Antibody substitutions against ribosomal protein uS19

A leucine at the end of a helix, flanked by acidic residues and lysines, marks this site on uS19, a small ribosomal subunit protein from Chlamydia trachomatis serovar D. The binder is an antibody Fv. Nothing here is measured: structures and outcomes alike are computed predictions.

Target: MSRSLRKGPFVDHHLLKKVRDMNALEKKTPIKTWSRRSMITPEMIGHTFEVHNGRKFLTVFVSETMVGHKLGEFSPTRMFKSHPVKKG

Starting design: VH: QVQLVQSGAEVKKPGSSVKVSCKASGGTYDVDLASWVRQAPGQGLEYLGWIIIDYGNTKYNEKFKGRVTITADKSTSTAYMELSSLRSEDTAVYYCARDMRGYGDEEPAMNYWGQGTMVTVSS VL: DVVMTQSPLSLPVTLGQPASISCRSSQSLLDFRGNNMLYWFQQRPGQSPRRLIYKASNRDSGVPDRFSGSGSGTDFTLKISRVEAEDVGVYYCMQNIENIGTFGQGTKLEIK

In silico complex, binder last:
Amino acid sequence: MSRSLRKGPFVDHHLLKKVRDMNALEKKTPIKTWSRRSMITPEMIGHTFEVHNGRKFLTVFVSETMVGHKLGEFSPTRMFKSHPVKKG
Amino acid sequence: QVQLVQSGAEVKKPGSSVKVSCKASGGTYDVDLASWVRQAPGQGLEYLGWIIIDYGNTKYNEKFKGRVTITADKSTSTAYMELSSLRSEDTAVYYCARDMRGYGDEEPAMNYWGQGTMVTVSS
Amino acid sequence: DVVMTQSPLSLPVTLGQPASISCRSSQSLLDFRGNNMLYWFQQRPGQSPRRLIYKASNRDSGVPDRFSGSGSGTDFTLKISRVEAEDVGVYYCMQNIENIGTFGQGTKLEIK
């Protein structure tokens, strides 16, 4: 862990570029990402993301009300942690 | 300035495949999407699918699912459409249409069209 | 799938008179930014299609100003204020709200 905190929101630049290119082409294909930490920007509205939750990709459709949240908030990991561990 | 040239006419037998090319030359642009549209004789236009040249992402019309494959060679700015298991009803002119523009350009979707490629499927 | 329905399918017009072509979609073509994702194409006999109108009402470069598009949501119209001989051909609307566009059936414009 760094001893300093970064100011401002984080957005993976590879993710943002792909969003920008698809917006320019007016096409919205699903975008796979591991970037759970990326903030949802206005440019992402109307896109569908497949966001990895540690085990699989969950589908996240971005609406206007989701701007400012992180993608990972909508691809929770807790769905897998309520399972009893088999012994065995 | 942008010119699209498609490969020449083809005569094919049922059950075979055809691959049509669409090469773009000229112009400057930030994005490039190639669409394939066909027109059977005396009929309307039918969208087959598209590819984003730089990423290889594709989308196909469900009607043609499993028979259409769209590919690209970004180094030559060339898109390809392959239609397999040809039937007589696949006889049509196949058009390439490209969306080629810079960021912030407001002239979207199919701004350039190729000359068309006639594909005839007959015994 | 978004279904596009044109009317009429055949449109005989006297030279110099106006023409009007209707296009209806089964779903709204408004995107979240307020753009109507509707396009008009012209195909003259023996030629490739050419775009006339983008986003419902914007004329493409080089398209004569006698062509105009209007409408919003599900109902759209292409108008030609004064039909000329070179306007003969088939006119198609196309939706671009979904990833795969859908064309209307086409309207064949003919001179009476």

Numbering runs sequentially along each chain. Binder residues carry VH or VL, and unprefixed residues belong to the target. At the start, VH loops cover the helix from K17 to L25, and both chains meet the following loop, E26 to T29. Each round modifies the working design, the best so far, and is compared with it.

1. Q: Suppose VH R101L were present. Would the antibody be a poorer binder? A: No, it is predicted to be a better one. In CDR-H3, the arginine lies against A24 and hydrogen-bonds to its backbone. Leucine gives up that bond but touches both A24 and L25, while VH D99 loses contact with L25. In this setting, a nonpolar side chain seems to suit the nonpolar end of the helix. The substitution enters the working design.

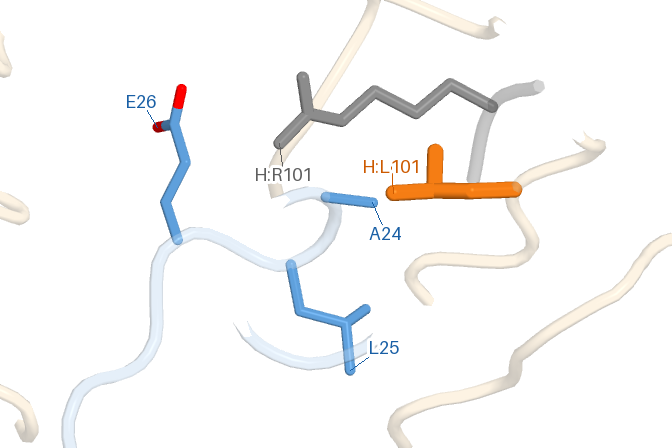
VH R101L beside A24, L25 and E26, with the old side chain gray, the new one orange and target residues blue. The close-ups each come from a single predicted structure, whose polar contacts are dashed; the text follows the consensus of the predictions, so the two can differ.

2. Q: Could you tell me whether VH I52K improves affinity? A: No, predicted affinity drops sharply. The CDR-H2 isoleucine rests against M22 and L25, and with lysine the antibody cannot be placed reliably. A charge is probably unwelcome against these hydrophobic side chains. Isoleucine stays.

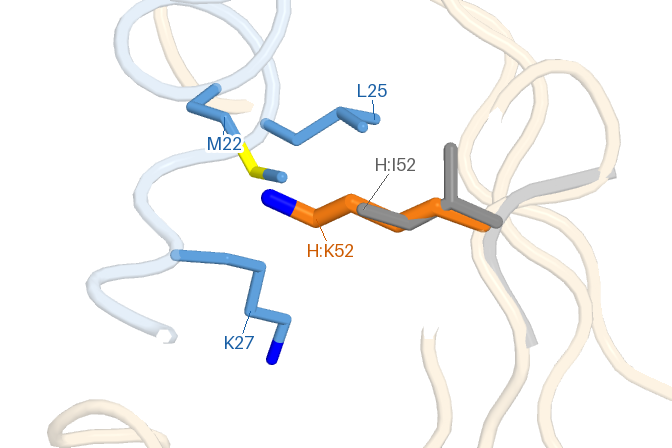
VH I52K overlaid on the earlier pose, near M22, L25 and K27.

3. Q: If we introduced VH L33D + VH Y55S, should we expect improvement? A: No, expect a steep decline. VH L33 in CDR-H1 touches L25 and K27, while VH Y55 in CDR-H2 lies against K18 and D21 and hydrogen-bonds to D21. The variant has no dependable modelled position. Both substitutions plausibly remove useful packing, but their effects cannot be separated, and neither is kept.

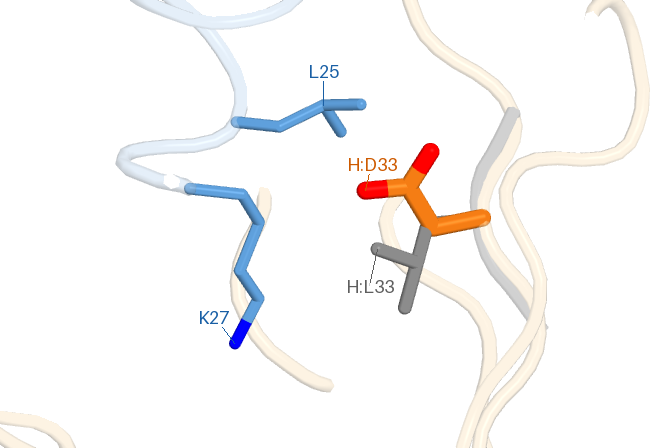
VH L33D superimposed on the earlier pose, with L25 and K27.

4. Q: Any binding penalty from VH V31P? A: Yes, a large predicted penalty. This CDR-H1 valine sits against D21 and L25. The proline variant's placement is uncertain, so its contacts are unknown, though proline's constrained backbone may distort the loop. Valine remains.

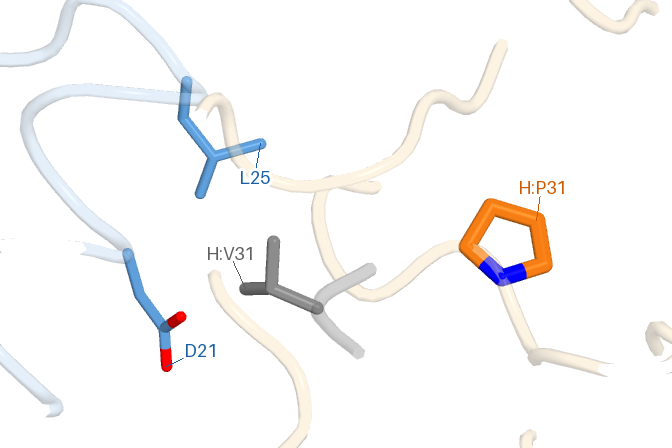
VH V31P laid over the earlier pose, beside D21 and L25.

5. Q: Would VH V31Y help or hurt the interaction? A: It is predicted to hurt badly. Valine fits against D21 and L25, whereas tyrosine yields no trustworthy arrangement of the complex. The aromatic ring may be too large for the space, and the substitution is dropped.

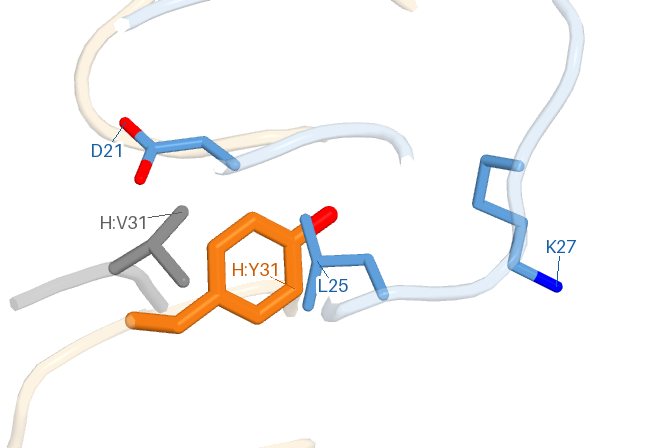
VH V31Y overlaid on the earlier pose, with D21, L25 and K27.

6. Q: Suppose VH W50T + VL N99Q were present. Would binding be poorer? A: Yes, far poorer in the prediction. VH W50 in CDR-H2 lies against K27 and T29, and the backbone of VL N99 in CDR-L3 hydrogen-bonds to K27. No reliable contacts can be read for the variant. Losing the broad tryptophan ring is a plausible cause, but the pair does not isolate it. Both are set aside.

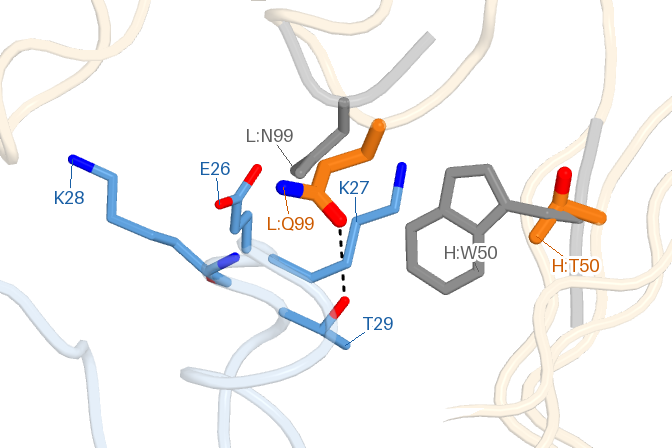
VH W50T + VL N99Q around E26, K27, K28 and T29.

7. Q: Can you say whether VH V31I improves affinity? A: No, computed affinity is steady. Isoleucine meets D21 and L25 just as valine does. Taken with proline and tyrosine, this suggests that the position prefers a modest, branched aliphatic side chain. The working design keeps valine.

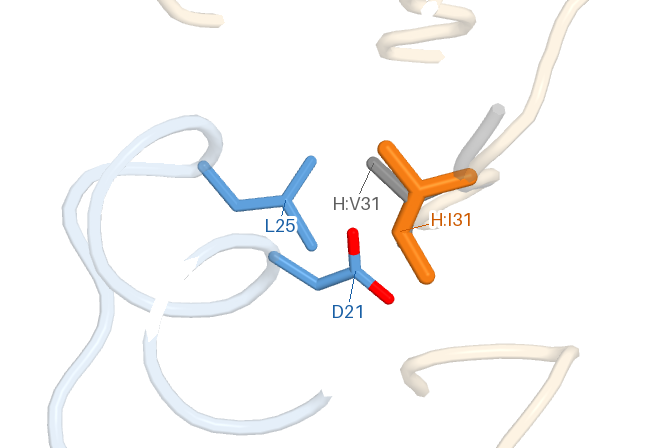
VH V31I next to D21 and L25.

8. Q: If we introduced VL K55M, should the binder improve? A: No, expect no meaningful change. The CDR-L2 lysine forms a salt bridge with E26, which methionine merely rests against. Elsewhere, VH L101 gains contact with D21, while VH V31 loses L25 and VH P108 loses E26. The salt bridge appears replaceable, but with nothing gained overall, lysine stays.

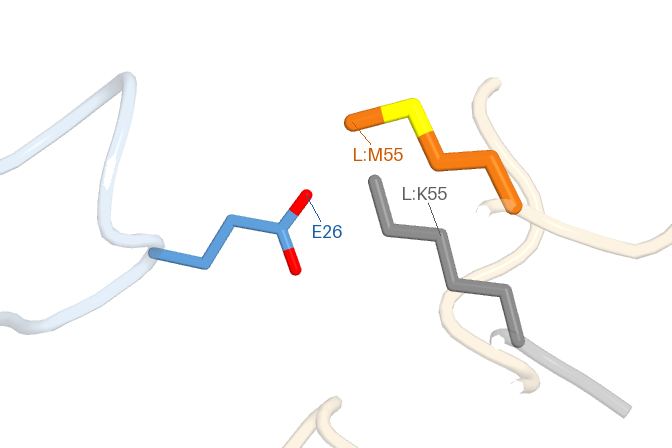
VL K55M beside E26.

9. Q: Any binding penalty from VL N99D? A: None is predicted, and no bonus either. Aspartate keeps the backbone hydrogen bond to K27, touches K28, and adds hydrogen bonds to T29 and to the backbones of K28 and T29. Meanwhile VH W50 loses contact with T29. That loss, or the cost of stripping water from a charged group, may offset the new bonds. Asparagine is retained.

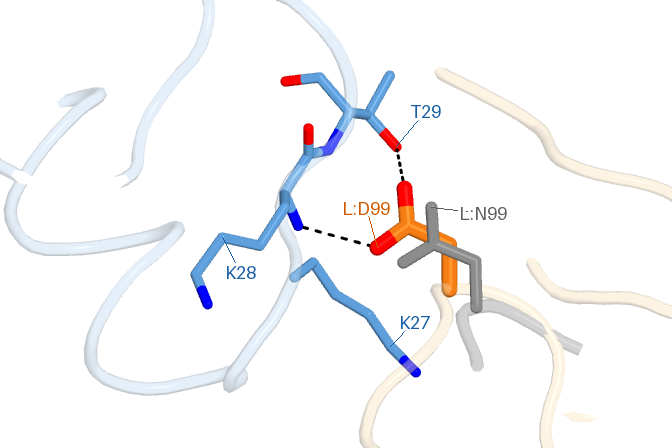
VL N99D alongside K27, K28 and T29.

10. Q: Would VH L33Y help or hurt? A: Hurt, and by a wide predicted margin. Leucine nestles against L25 and K27, and with tyrosine there the complex cannot be modelled with confidence. A rigid ring probably crowds this spot. Leucine stays.

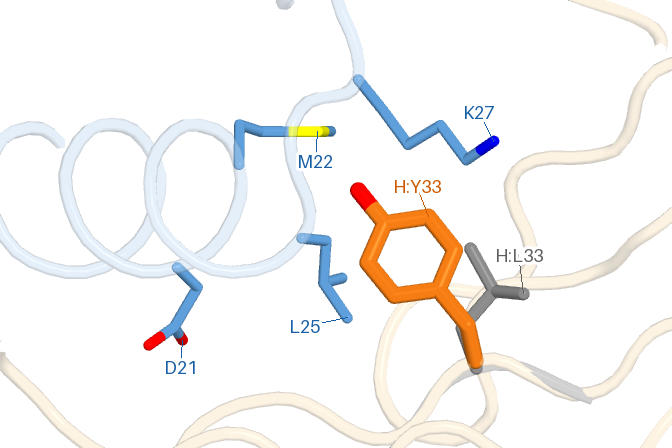
VH L33Y superimposed on the earlier pose, among D21, M22, L25 and K27.

11. Q: Suppose the antibody carried VH Y55E + VH P108I. Would it be a poorer binder? A: Yes, it is predicted to be a much poorer one. The tyrosine touches K18 and hydrogen-bonds to D21, and the CDR-H3 proline rests on E26. Where the variant would sit is unclear. Glutamate might repel D21, and removing proline might reshape its loop, but neither can be blamed alone. The pair is dropped.

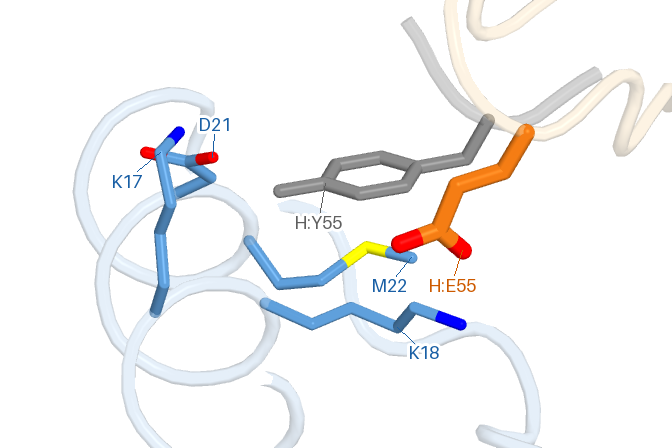
VH Y55E laid over the earlier pose, near K17, K18, D21 and M22.

12. Q: Would you tell me whether VL G101V improves affinity? A: Yes, predicted affinity improves. This CDR-L3 glycine has no lasting target contact, and valine only grazes K27. Elsewhere, VH N57 gains a hydrogen bond to T29 and VL R33 is no longer close to the like-charged K28, although VL Y39 loses its hydrogen bond to E26. The benefit may be indirect, with valine steadying the neighbouring loops. It joins the working design.

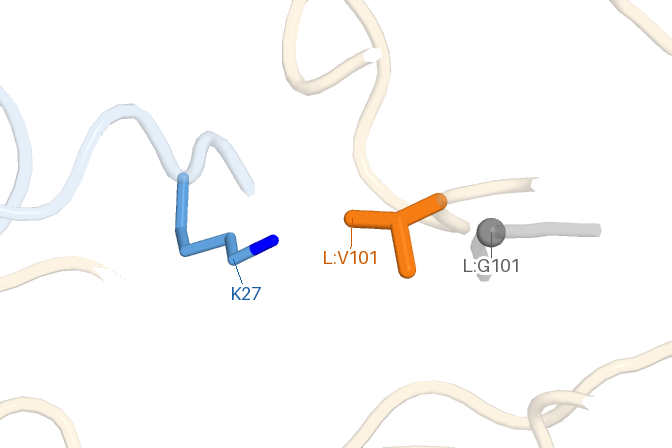
VL G101V near K27.

13. Q: If we introduced VH D30E + VH L101R, should we expect improvement? A: No, expect a decline. VH D30 in CDR-H1 forms a salt bridge with K17, though it also lies near the like-charged D21. Glutamate only brushes K17. VH L101 now rests on D21 and A24, whereas arginine scarcely reaches A24. Either loss could matter, and the arginine's part would agree with round 1. Neither is kept.

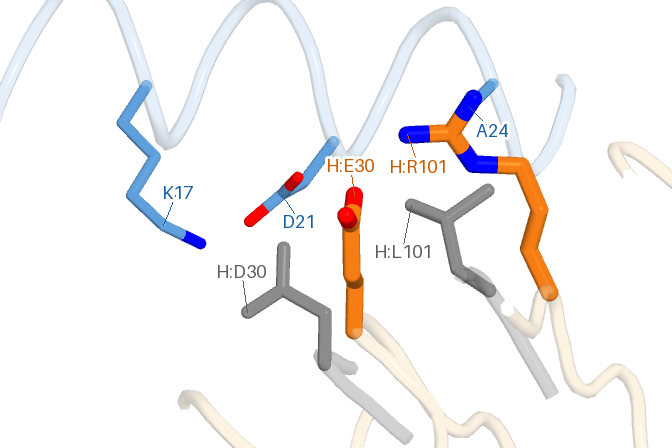
VH D30E + VH L101R with K17, D21 and A24.

14. Q: Any binding penalty from VH L101K? A: Yes, a penalty is predicted. Leucine touches D21 and A24, while lysine keeps the A24 contact and forms a salt bridge with D21. Here the bridge apparently does not repay the cost of replacing a nonpolar side chain with a charged one. The working design is unchanged.

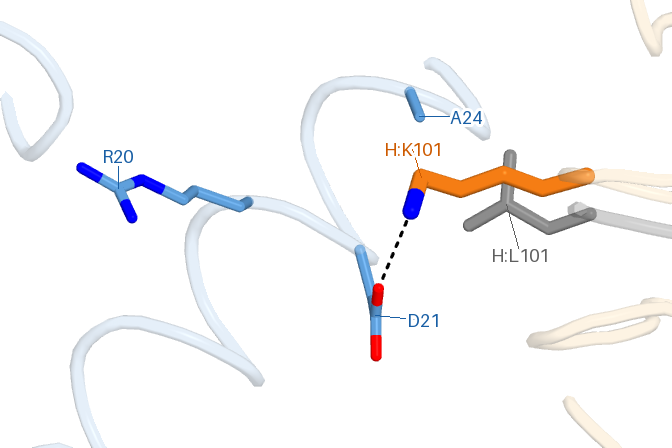
VH L101K beside R20, D21 and A24.

15. Q: Would VH E106G help or hurt the interaction? A: Neither, really, according to the prediction. Glutamate makes no persistent target contact at this CDR-H3 position, nor does glycine, which probably explains the indifference. Glutamate remains.

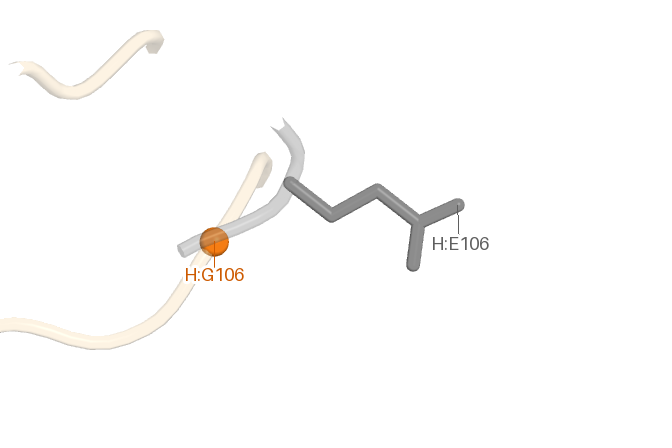
VH E106G, with no target residue close enough to draw.

16. Q: Suppose VH L101K + VH M110K were present. Would binding be poorer? A: No, it is predicted to be better. VH K101 touches D21 and A24 as leucine does and adds a salt bridge to D21, despite lying near the positive K17. At VH position 110, also in CDR-H3, neither methionine nor lysine holds a target contact. Elsewhere, VL F32 gains contact with I45, VL R33 hydrogen-bonds to the E43 backbone while nearing K28 again, and VH I52 loses M22. Since VH L101K alone is unfavorable, VH M110K makes the difference in this pairing. Its own contacts do not explain why, though it may shift the loops. Both substitutions are kept.

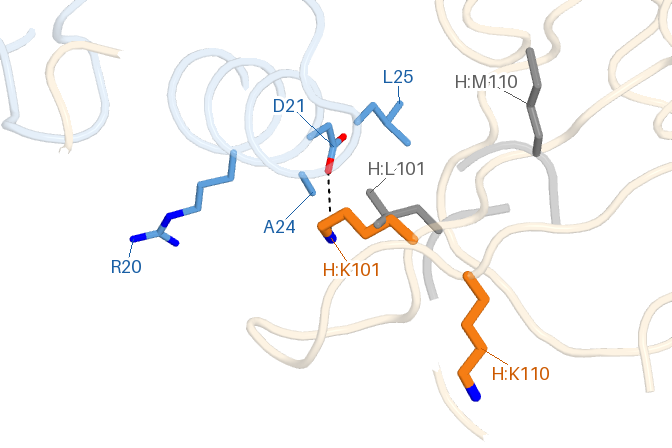
VH L101K + VH M110K with R20, D21, A24 and L25.

The best design overall comes from round 16. It differs from the start by VH R101K + VH M110K + VL G101V, is predicted to bind far better, and has a confidently modelled interface.

Final design: VH: QVQLVQSGAEVKKPGSSVKVSCKASGGTYDVDLASWVRQAPGQGLEYLGWIIIDYGNTKYNEKFKGRVTITADKSTSTAYMELSSLRSEDTAVYYCARDMKGYGDEEPAKNYWGQGTMVTVSS VL: DVVMTQSPLSLPVTLGQPASISCRSSQSLLDFRGNNMLYWFQQRPGQSPRRLIYKASNRDSGVPDRFSGSGSGTDFTLKISRVEAEDVGVYYCMQNIENIVTFGQGTKLEIK

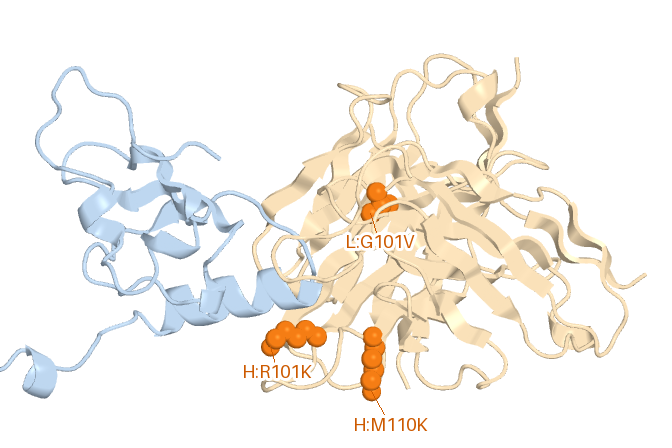
The whole final complex, with the target pale blue, the binder pale orange and side chains that differ from the start as orange spheres.

What does this target want from a binder? The predictions favor aliphatic side chains around L25: valine or isoleucine at VH 31, leucine at VH 33 and isoleucine at VH 52. They also favor keeping VH Y55 against K18 and D21, and VH W50 against K27 and T29, although that evidence comes from paired substitutions. In the final model, the polar residues VH N57, VL Y39, VL N96 and VL N99 hydrogen-bond to the loop from E26 to T29.

At VH 101, the predictions prefer leucine to arginine or lysine while VH 110 is methionine, but lysines at both positions do better still. Valine is favored over glycine at VL 101, so positions with little direct contact deserve attention. The things to avoid are charge at VH 52, tyrosine at VH 31 or VH 33, and proline at VH 31. An added salt bridge or hydrogen bond does not by itself promise better predicted binding.